User: My target is the cobalamin biosynthesis protein CbiX from unclassified Candidatus Riflebacteria: MTTATYSLLVFHGSARETAGNAATSFADKLRSANCQRDFSICFLRGAEPVLDKAIATVIADGHKKLRLIPLFLLPGSHTSEEIPAIVERFRKENPAVEFEVCECLVHSPQFVDFVADQITRD

The starting design is a nanobody: QVQLQESGGGLVQAGGSLRLSCAASGRTISKFDAGWFRQAPGKEREFVATISWSGGSTYYTDSVKGRFTISRDNAKNTVYLQMNSLKPDDTAVYYCAAWPAYIVSRNGPKSSGYWGQGTQVTVSS

Here is the predicted structure of the unmutated complex.
């Protein structure tokens, strides 16, 4: 039984294998970059595991606090409709589990700083 | 789908060494992270060591650092635990586990993935 928040990195996904490989490579980089907590990657479509399966697996492992981190640049139907509908279904089935759904990357000050650095560097 | 079989356990005197093997069958585990876990009587199963699918990252529980080494041979579909300088406190059933690499965990998942039946390691004083 864990009390720490478990994160799921939610990629949009793509039928292209190169997109799935990039997500796995990014996760490996996070593991190496002194990320001290466990997490999973998952996809809305086009690659395994899909978000539903990823949530079910994490709940079965006994996690009670789930943080969904959309790795989408912009908000849209995924953030306003698709992800909330999936989360609501799991809330009803698992009332003891807390869900947090983070905002998209454009709302992150750290992401803005990164992009500003790219614009201004030589 | 994946079956894991541990071997190499047994009785050894304190200060001795053992090498555990975990052979996977049914399908390759070359895209799976893997680990060794142990459970002493009356205690919860605890993480011992984990290794990434590529072998590039390894993690150890503090009590075994410097004494145990996890490795893998993907061509043989096998994961190993070299256990040196064994202590009586290392006495436990040792389990091998493998899980998909999309579960990113230094200490391994609690129950997700495939698990072996376990092999007994007994360290006598």
């Amino acid at each position: 039984m864990t009390t720490a928040t478990y994160s799921l990195l939610v990629f949009h996904g793509s039928a292209r294998e190169t997109a799935g490989n990039a997500a796995t490579s990014f996760a490996d980089k996070l593991r190496s970059a002194n990320c001290q907590r466990d997490f999973s990657i998952c996809f809305l479509r086009g690659a395994e595991p899909v978000l539903d399966k990823a949530i079910a697996t994490v709940i079965a492992d006994g996690h009670k606090k789930l943080r969904l981190i959309p790795l989408f640049l912009l908000p849209g139907s995924h953030t306003s409709e698709e992800i909330p509908a999936i989360v609501e279904r799991f809330r009803k089935e698992n009332p003891a589990v807390e869900f947090e759904v983070c905002e998209c990357l454009v709302h992150s000050p750290q992401f803005v700083d990164f992009v500003a650095d790219q614009i201004t560097r030589d | 789908q994946v079956q894991l079989q541990e071997s190499g356990g047994g009785l050894v005197q304190a200060g001795g060494s053992l090498r555990l093997s975990c052979a996977a069958s049914g399908r390759t585990i070359s895209k799976f992270d893997a680990g060794w876990f142990r459970q002493a009587p009356g205690k919860e199963r605890e993480f011992v060591a984990t290794i990434s699918w590529s072998g590039g990252s390894t993690y150890y529980t503090d009590s075994v650092k410097g004494r145990f080494t996890i490795s893998r041979d993907n061509a043989k579909n096998t994961v190993y635990l070299q256990m040196n300088s064994l202590k009586p406190d290392d006495t436990a059933v040792y389990y091998c586990a493998a899980w998909p690499a999309y579960i990113v965990s230094r200490n391994g998942p609690k129950s997700s993935g495939y698990w072996g039946q376990g092999t007994q390691v007994t360290v006598s004083s």

How does it sit on the target?

Expert: All structures and binding changes here are computed predictions, not measurements. Numbering is sequential along each chain, with no antibody scheme.

In CDR3, Y102 and V104 pair backbone to backbone with the target's strand residues I41 and F39, while S111 and S112 hydrogen-bond to target D61. Along a target helix, R31 forms a salt bridge with binder D33 and lies against binder Y59.

User: Binder T50, in CDR2, has no steady target contact. Is T50I likely to strengthen binding?

Expert: Yes, predicted binding improves, and this design becomes the running best. I50 only grazes target R31, but binder Y59 gains contacts with target D28 and S32, and binder V104 with target A27. Binder R106 and S112 each lose a hydrogen bond. The hydrophobic side chain may help by settling its neighbors against the helix.

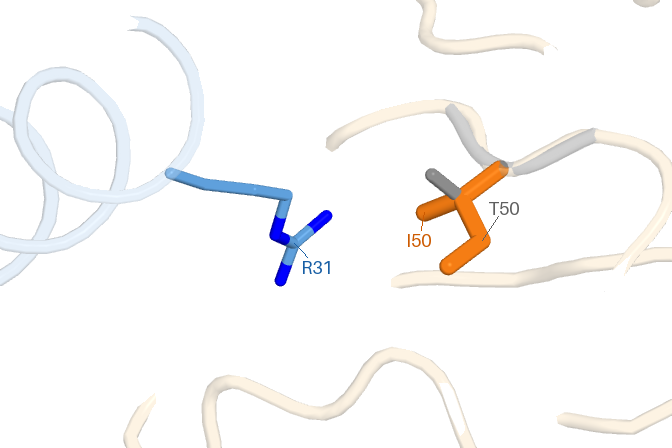
T50I beside target R31, with the old binder laid onto the new pose, the old side chain gray, the new one orange and target residues blue. Dashes in these pictures mark polar contacts in a single prediction; the text follows the consensus of the predictions, so the two can differ.

User: S105, in CDR3, hydrogen-bonds to target D38. What is the expected effect of S105Q?

Expert: Essentially none is expected, so the running best stands. The longer glutamine hydrogen-bonds to target Y6 and rests against Y6 and D38, while binder N107 loses its bond to D38. The gains and losses may cancel.

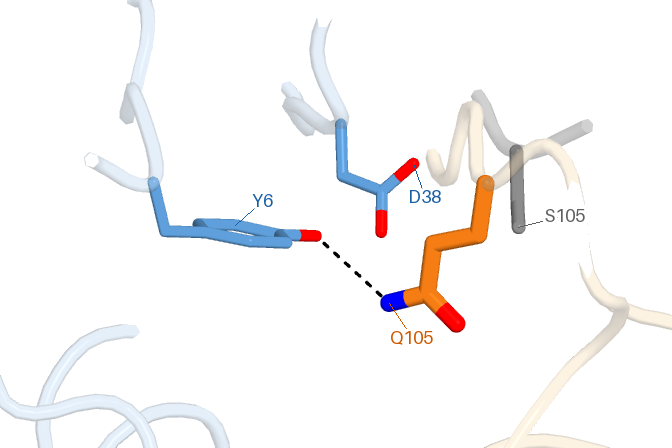
S105Q with target Y6 and D38.

User: In CDR3, A101 brushes target T24, and V104 packs against target A27, R31 and F39. Do A101Q and V104Q together hurt binding?

Expert: Yes, predicted binding suffers, and neither is kept. Q101 lies against target T24, while Q104 retains the backbone pairing and adds hydrogen bonds to target D28 and R31. Burying a polar amide where valine sits may cost more than those bonds return, though the two replacements cannot be judged separately.

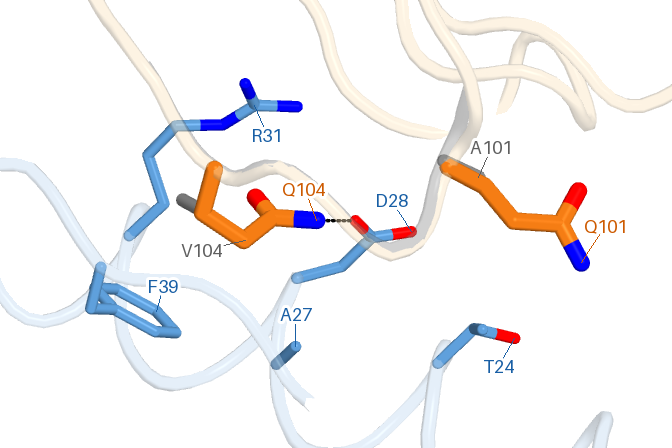
V104Q and A101Q with target T24, A27, D28, R31 and F39.

User: Binder K31, in CDR1, forms a salt bridge with target E17, and binder I50 grazes target R31. Does a design with K31D and I50T bind less or more avidly than the running best?

Expert: Less avidly, by prediction, so both are dropped. Neither new residue has a steady target contact, and the helix contacts gained with I50 disappear. Undoing that helpful replacement could explain the decline. Losing the salt bridge may add to it, but its share is unknown.

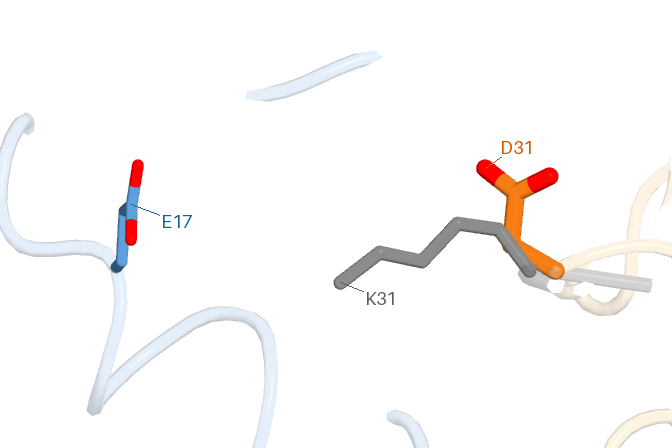
K31D with target E17.

User: In CDR3, N107 hydrogen-bonds to target D38, and K110 leans on target D61. Do N107R and K110R leave binding better or worse?

Expert: Neither; modelled binding looks about equal, and the running best is unchanged. R107 only skims target D38, while R110 keeps the packing and bonds to the backbone of target D61. One hydrogen bond may simply substitute for another.

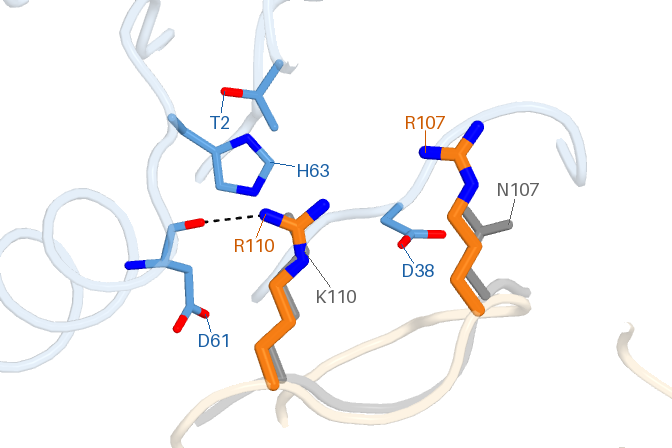
K110R and N107R with target T2, D38, D61 and H63.

User: Besides its backbone pairing, binder Y102 packs against target I41 and P49. Binder S105 bonds to target D38. Is Y102G with S105Q likely to strengthen binding?

Expert: Yes, the predicted gain is large, and both enter the running best. G102 keeps the backbone pairing, and Q105 again reaches target Y6. Binder A101 and I103 now pack against target T24 and S40, respectively.

Since S105Q alone is neutral, Y102G probably drives the gain. Removing the side chain may let CDR3 fit the target strand more closely, or allow a backbone shape that other residues resist.

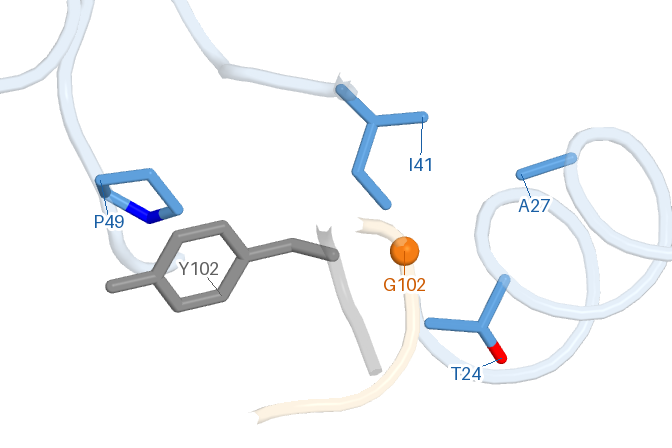
Y102G with target T24, A27, I41 and P49.

User: D33, in CDR1, has the salt bridge with target R31. What should I expect from D33M?

Expert: It is expected to diminish binding sharply, so D33 stays. M33 makes only glancing contact with target D28, and binder W53 loses its packing against target N21. The likely cause is that uncharged methionine cannot balance the arginine's positive charge.

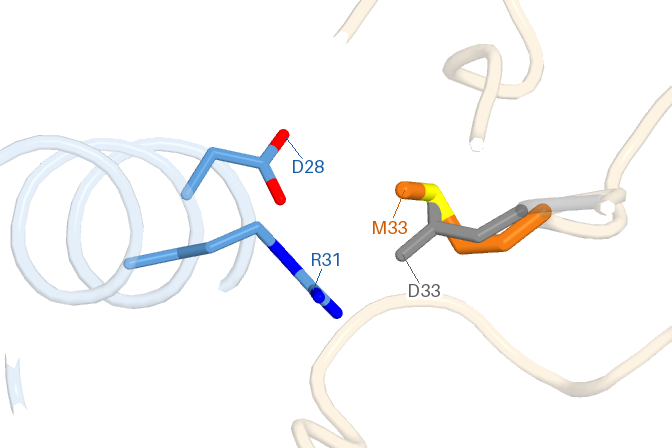
D33M with target D28 and R31.

User: Binder G102 holds target I41 through its backbone alone. Before I order G102L, does it hurt binding?

Expert: Yes, predicted binding suffers badly, and glycine stays. Leucine keeps the pairing and touches target A23, T24, I41 and F43, but binder W53 loses its contact with target N21, and binder Y59 its bond to target D28. The added bulk may shift the binder on the helix, so more local contact need not mean a better fit.

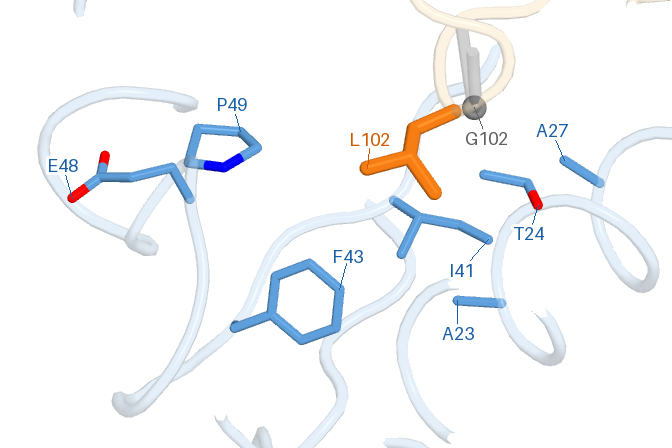
G102L among target A23, T24, A27, I41, F43, E48 and P49.

User: Y59, in CDR2, lies against target R31 and S32 and hydrogen-bonds to S32 and the D28 backbone. Does the Y59W design bind less or more avidly?

Expert: More avidly in the prediction, making it the running best. W59 packs against target D28 and R31 and still bonds to S32, while the backbone of binder I103 gains a hydrogen bond to target R31. The broader ring probably covers the helix better and may help position that arginine.

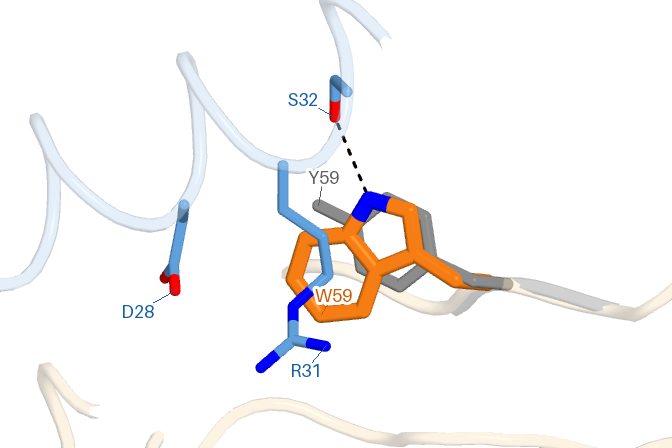
Y59W with target D28, R31 and S32.

User: W53, in CDR2, rests on target N21, and binder G102 pairs with target I41. Is binding better or worse with W53S and G102F?

Expert: Far worse, as computed, and neither is carried forward. S53 has no steady target contact. F102 keeps the pairing and packs against target I41 and P49, but binder I103 loses its bond to target R31, and binder Q105 lets go of target Y6. Bulk at 102 is a plausible cause given the leucine result, although W53S could contribute.

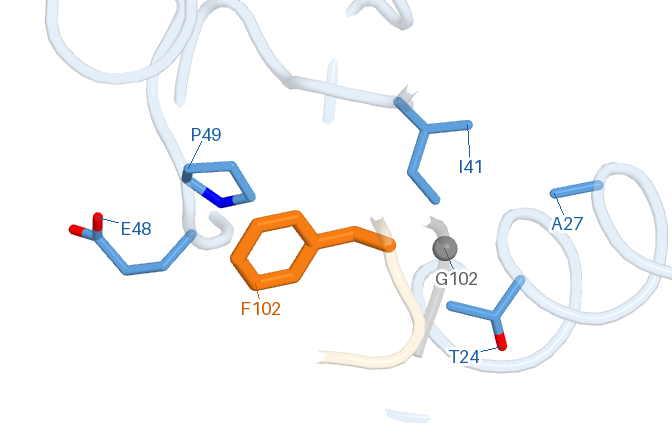
G102F with target T24, A27, I41, E48 and P49.

User: Starting again from binder W53 against target N21, is W53F likely to strengthen binding?

Expert: No, it is predicted to be neutral, so tryptophan remains. F53 only brushes target N21 and T24, which suggests that the larger ring's packing contributes little.

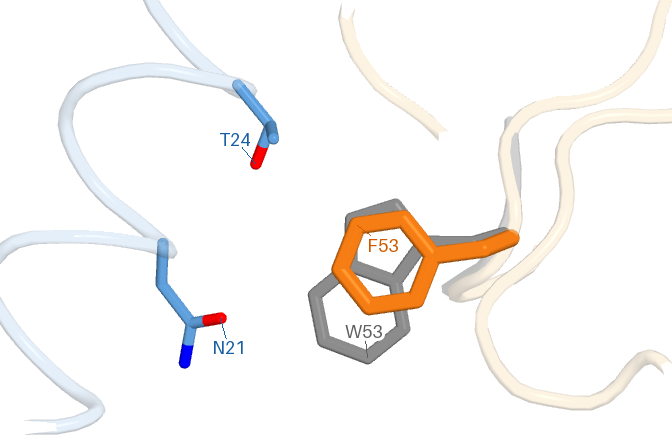
W53F with target N21 and T24.

User: What is the expected effect of W53Y at that same contact with target N21?

Expert: No real change in binding is expected, and the running best holds. Y53 hydrogen-bonds to target N21 in place of the packing. This position seems to accept different aromatic rings, with or without a hydroxyl.

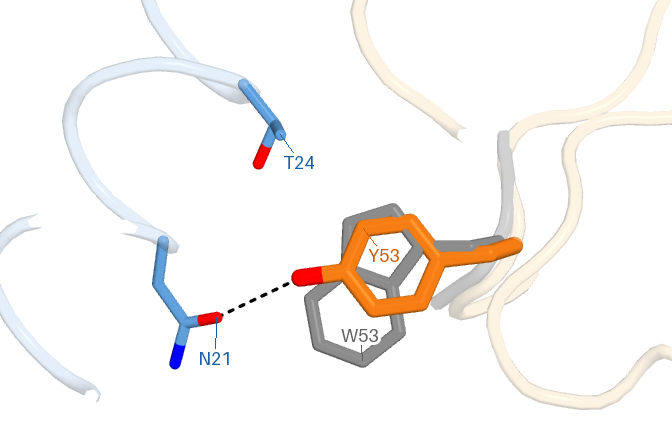
W53Y with target N21 and T24.

User: Binder A101 sits against target T24. Does A101S hurt binding?

Expert: No, it is essentially neutral in the prediction, and alanine stays. Serine keeps that contact, presumably because it is similarly small. Binder K110 loses its bond to the backbone of target D61 at no apparent cost.

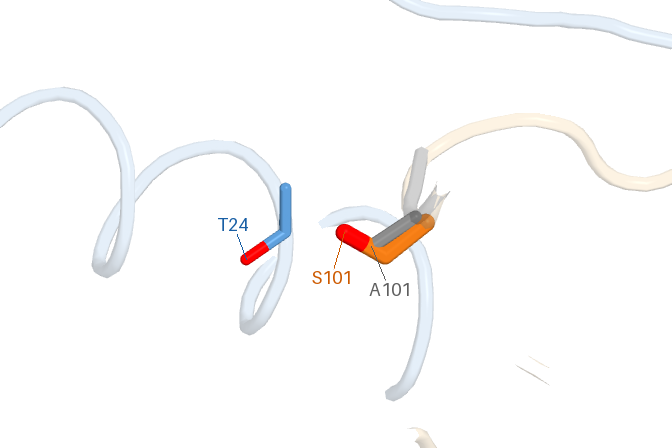
A101S with target T24.

User: I103, in CDR3, packs against target S40 and bonds through its backbone to target R31. Does the I103P design bind less or more avidly?

Expert: Far less avidly, by prediction, so it is set aside. No reliable pose emerges, so contacts cannot explain the result. Proline restricts the backbone and lacks an amide hydrogen, which could disrupt this strand-pairing stretch.

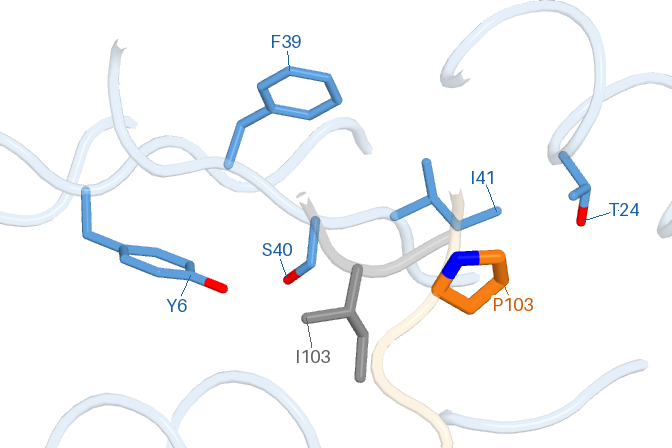
I103P with target Y6, T24, F39, S40 and I41.

User: Does I103Y, replacing that same isoleucine against target S40, leave binding better or worse?

Expert: Predicted binding is much worse, and isoleucine stays. Y103 touches target S40, P49 and T57, but its backbone bond to target R31 is gone, and binder Q105 no longer packs against target Y6. Accommodating the long ring may pull the loop out of place.

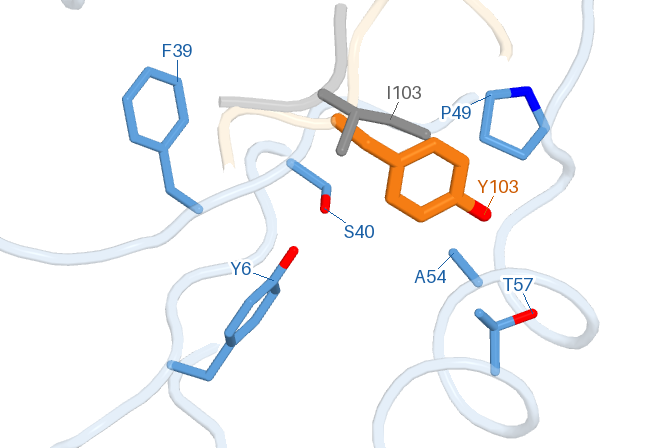
I103Y with target Y6, F39, S40, P49, A54 and T57.

User: Binder G102 has just its backbone pairing with target I41. Is G102A likely to strengthen binding?

Expert: No, it is predicted to weaken binding greatly, so glycine is retained. A102 keeps the pairing and touches target I41 and P49, yet binder I103 loses its contacts with target R31 and S40, and binder K110 its bond to target D61. Even a methyl group appears too much, whether through crowding or reduced backbone freedom.

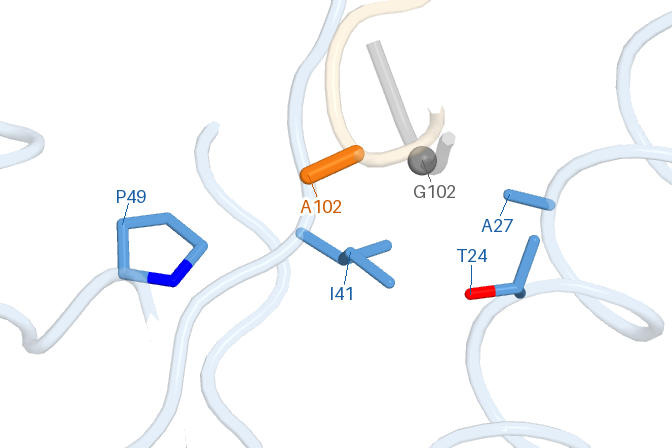
G102A with target T24, A27, I41 and P49.

User: Which design is best overall?

Expert: The one carrying T50I, Y59W, Y102G and S105Q, which has a confidently modelled interface and is predicted to bind far better than the start: QVQLQESGGGLVQAGGSLRLSCAASGRTISKFDAGWFRQAPGKEREFVAIISWSGGSTWYTDSVKGRFTISRDNAKNTVYLQMNSLKPDDTAVYYCAAWPAGIVQRNGPKSSGYWGQGTQVTVSS

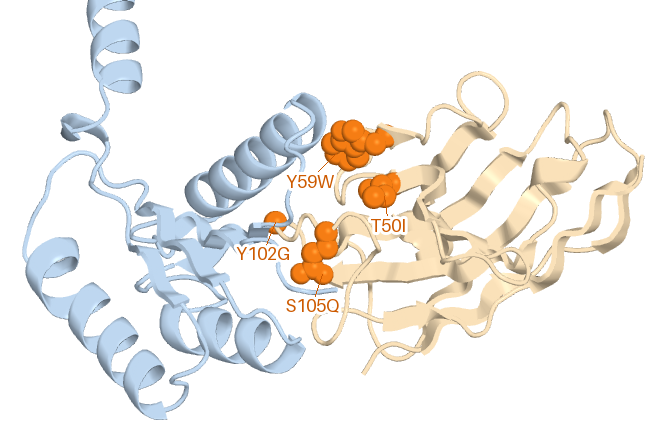
The whole final complex, with the target pale blue, the binder pale orange and side chains that differ from the start as orange spheres.

User: What does this target want from a binder?

Expert: The predictions favor a CDR3 that pairs its backbone with the target strand at F39 and I41. Glycine at binder 102 is the clearest preference, flanked by a small residue at 101, isoleucine at 103 and, less certainly, hydrophobic valine at 104.

Around target R31, they favor hydrophobic isoleucine at binder 50, a broad tryptophan ring at 59 and aspartate at 33. The aspartate's role is uncertain, because the final model places it near the like-charged target D28, without the earlier salt bridge. Binder 53 accepts each aromatic tried, and 105, 107 and 110 tolerate the polar replacements tried.

The predictions argue against any side chain at binder 102, proline or tyrosine at 103, and methionine at 33. Extra contacts from a larger side chain seem a poor trade when its neighbors lose their hold on the target's strand and helix.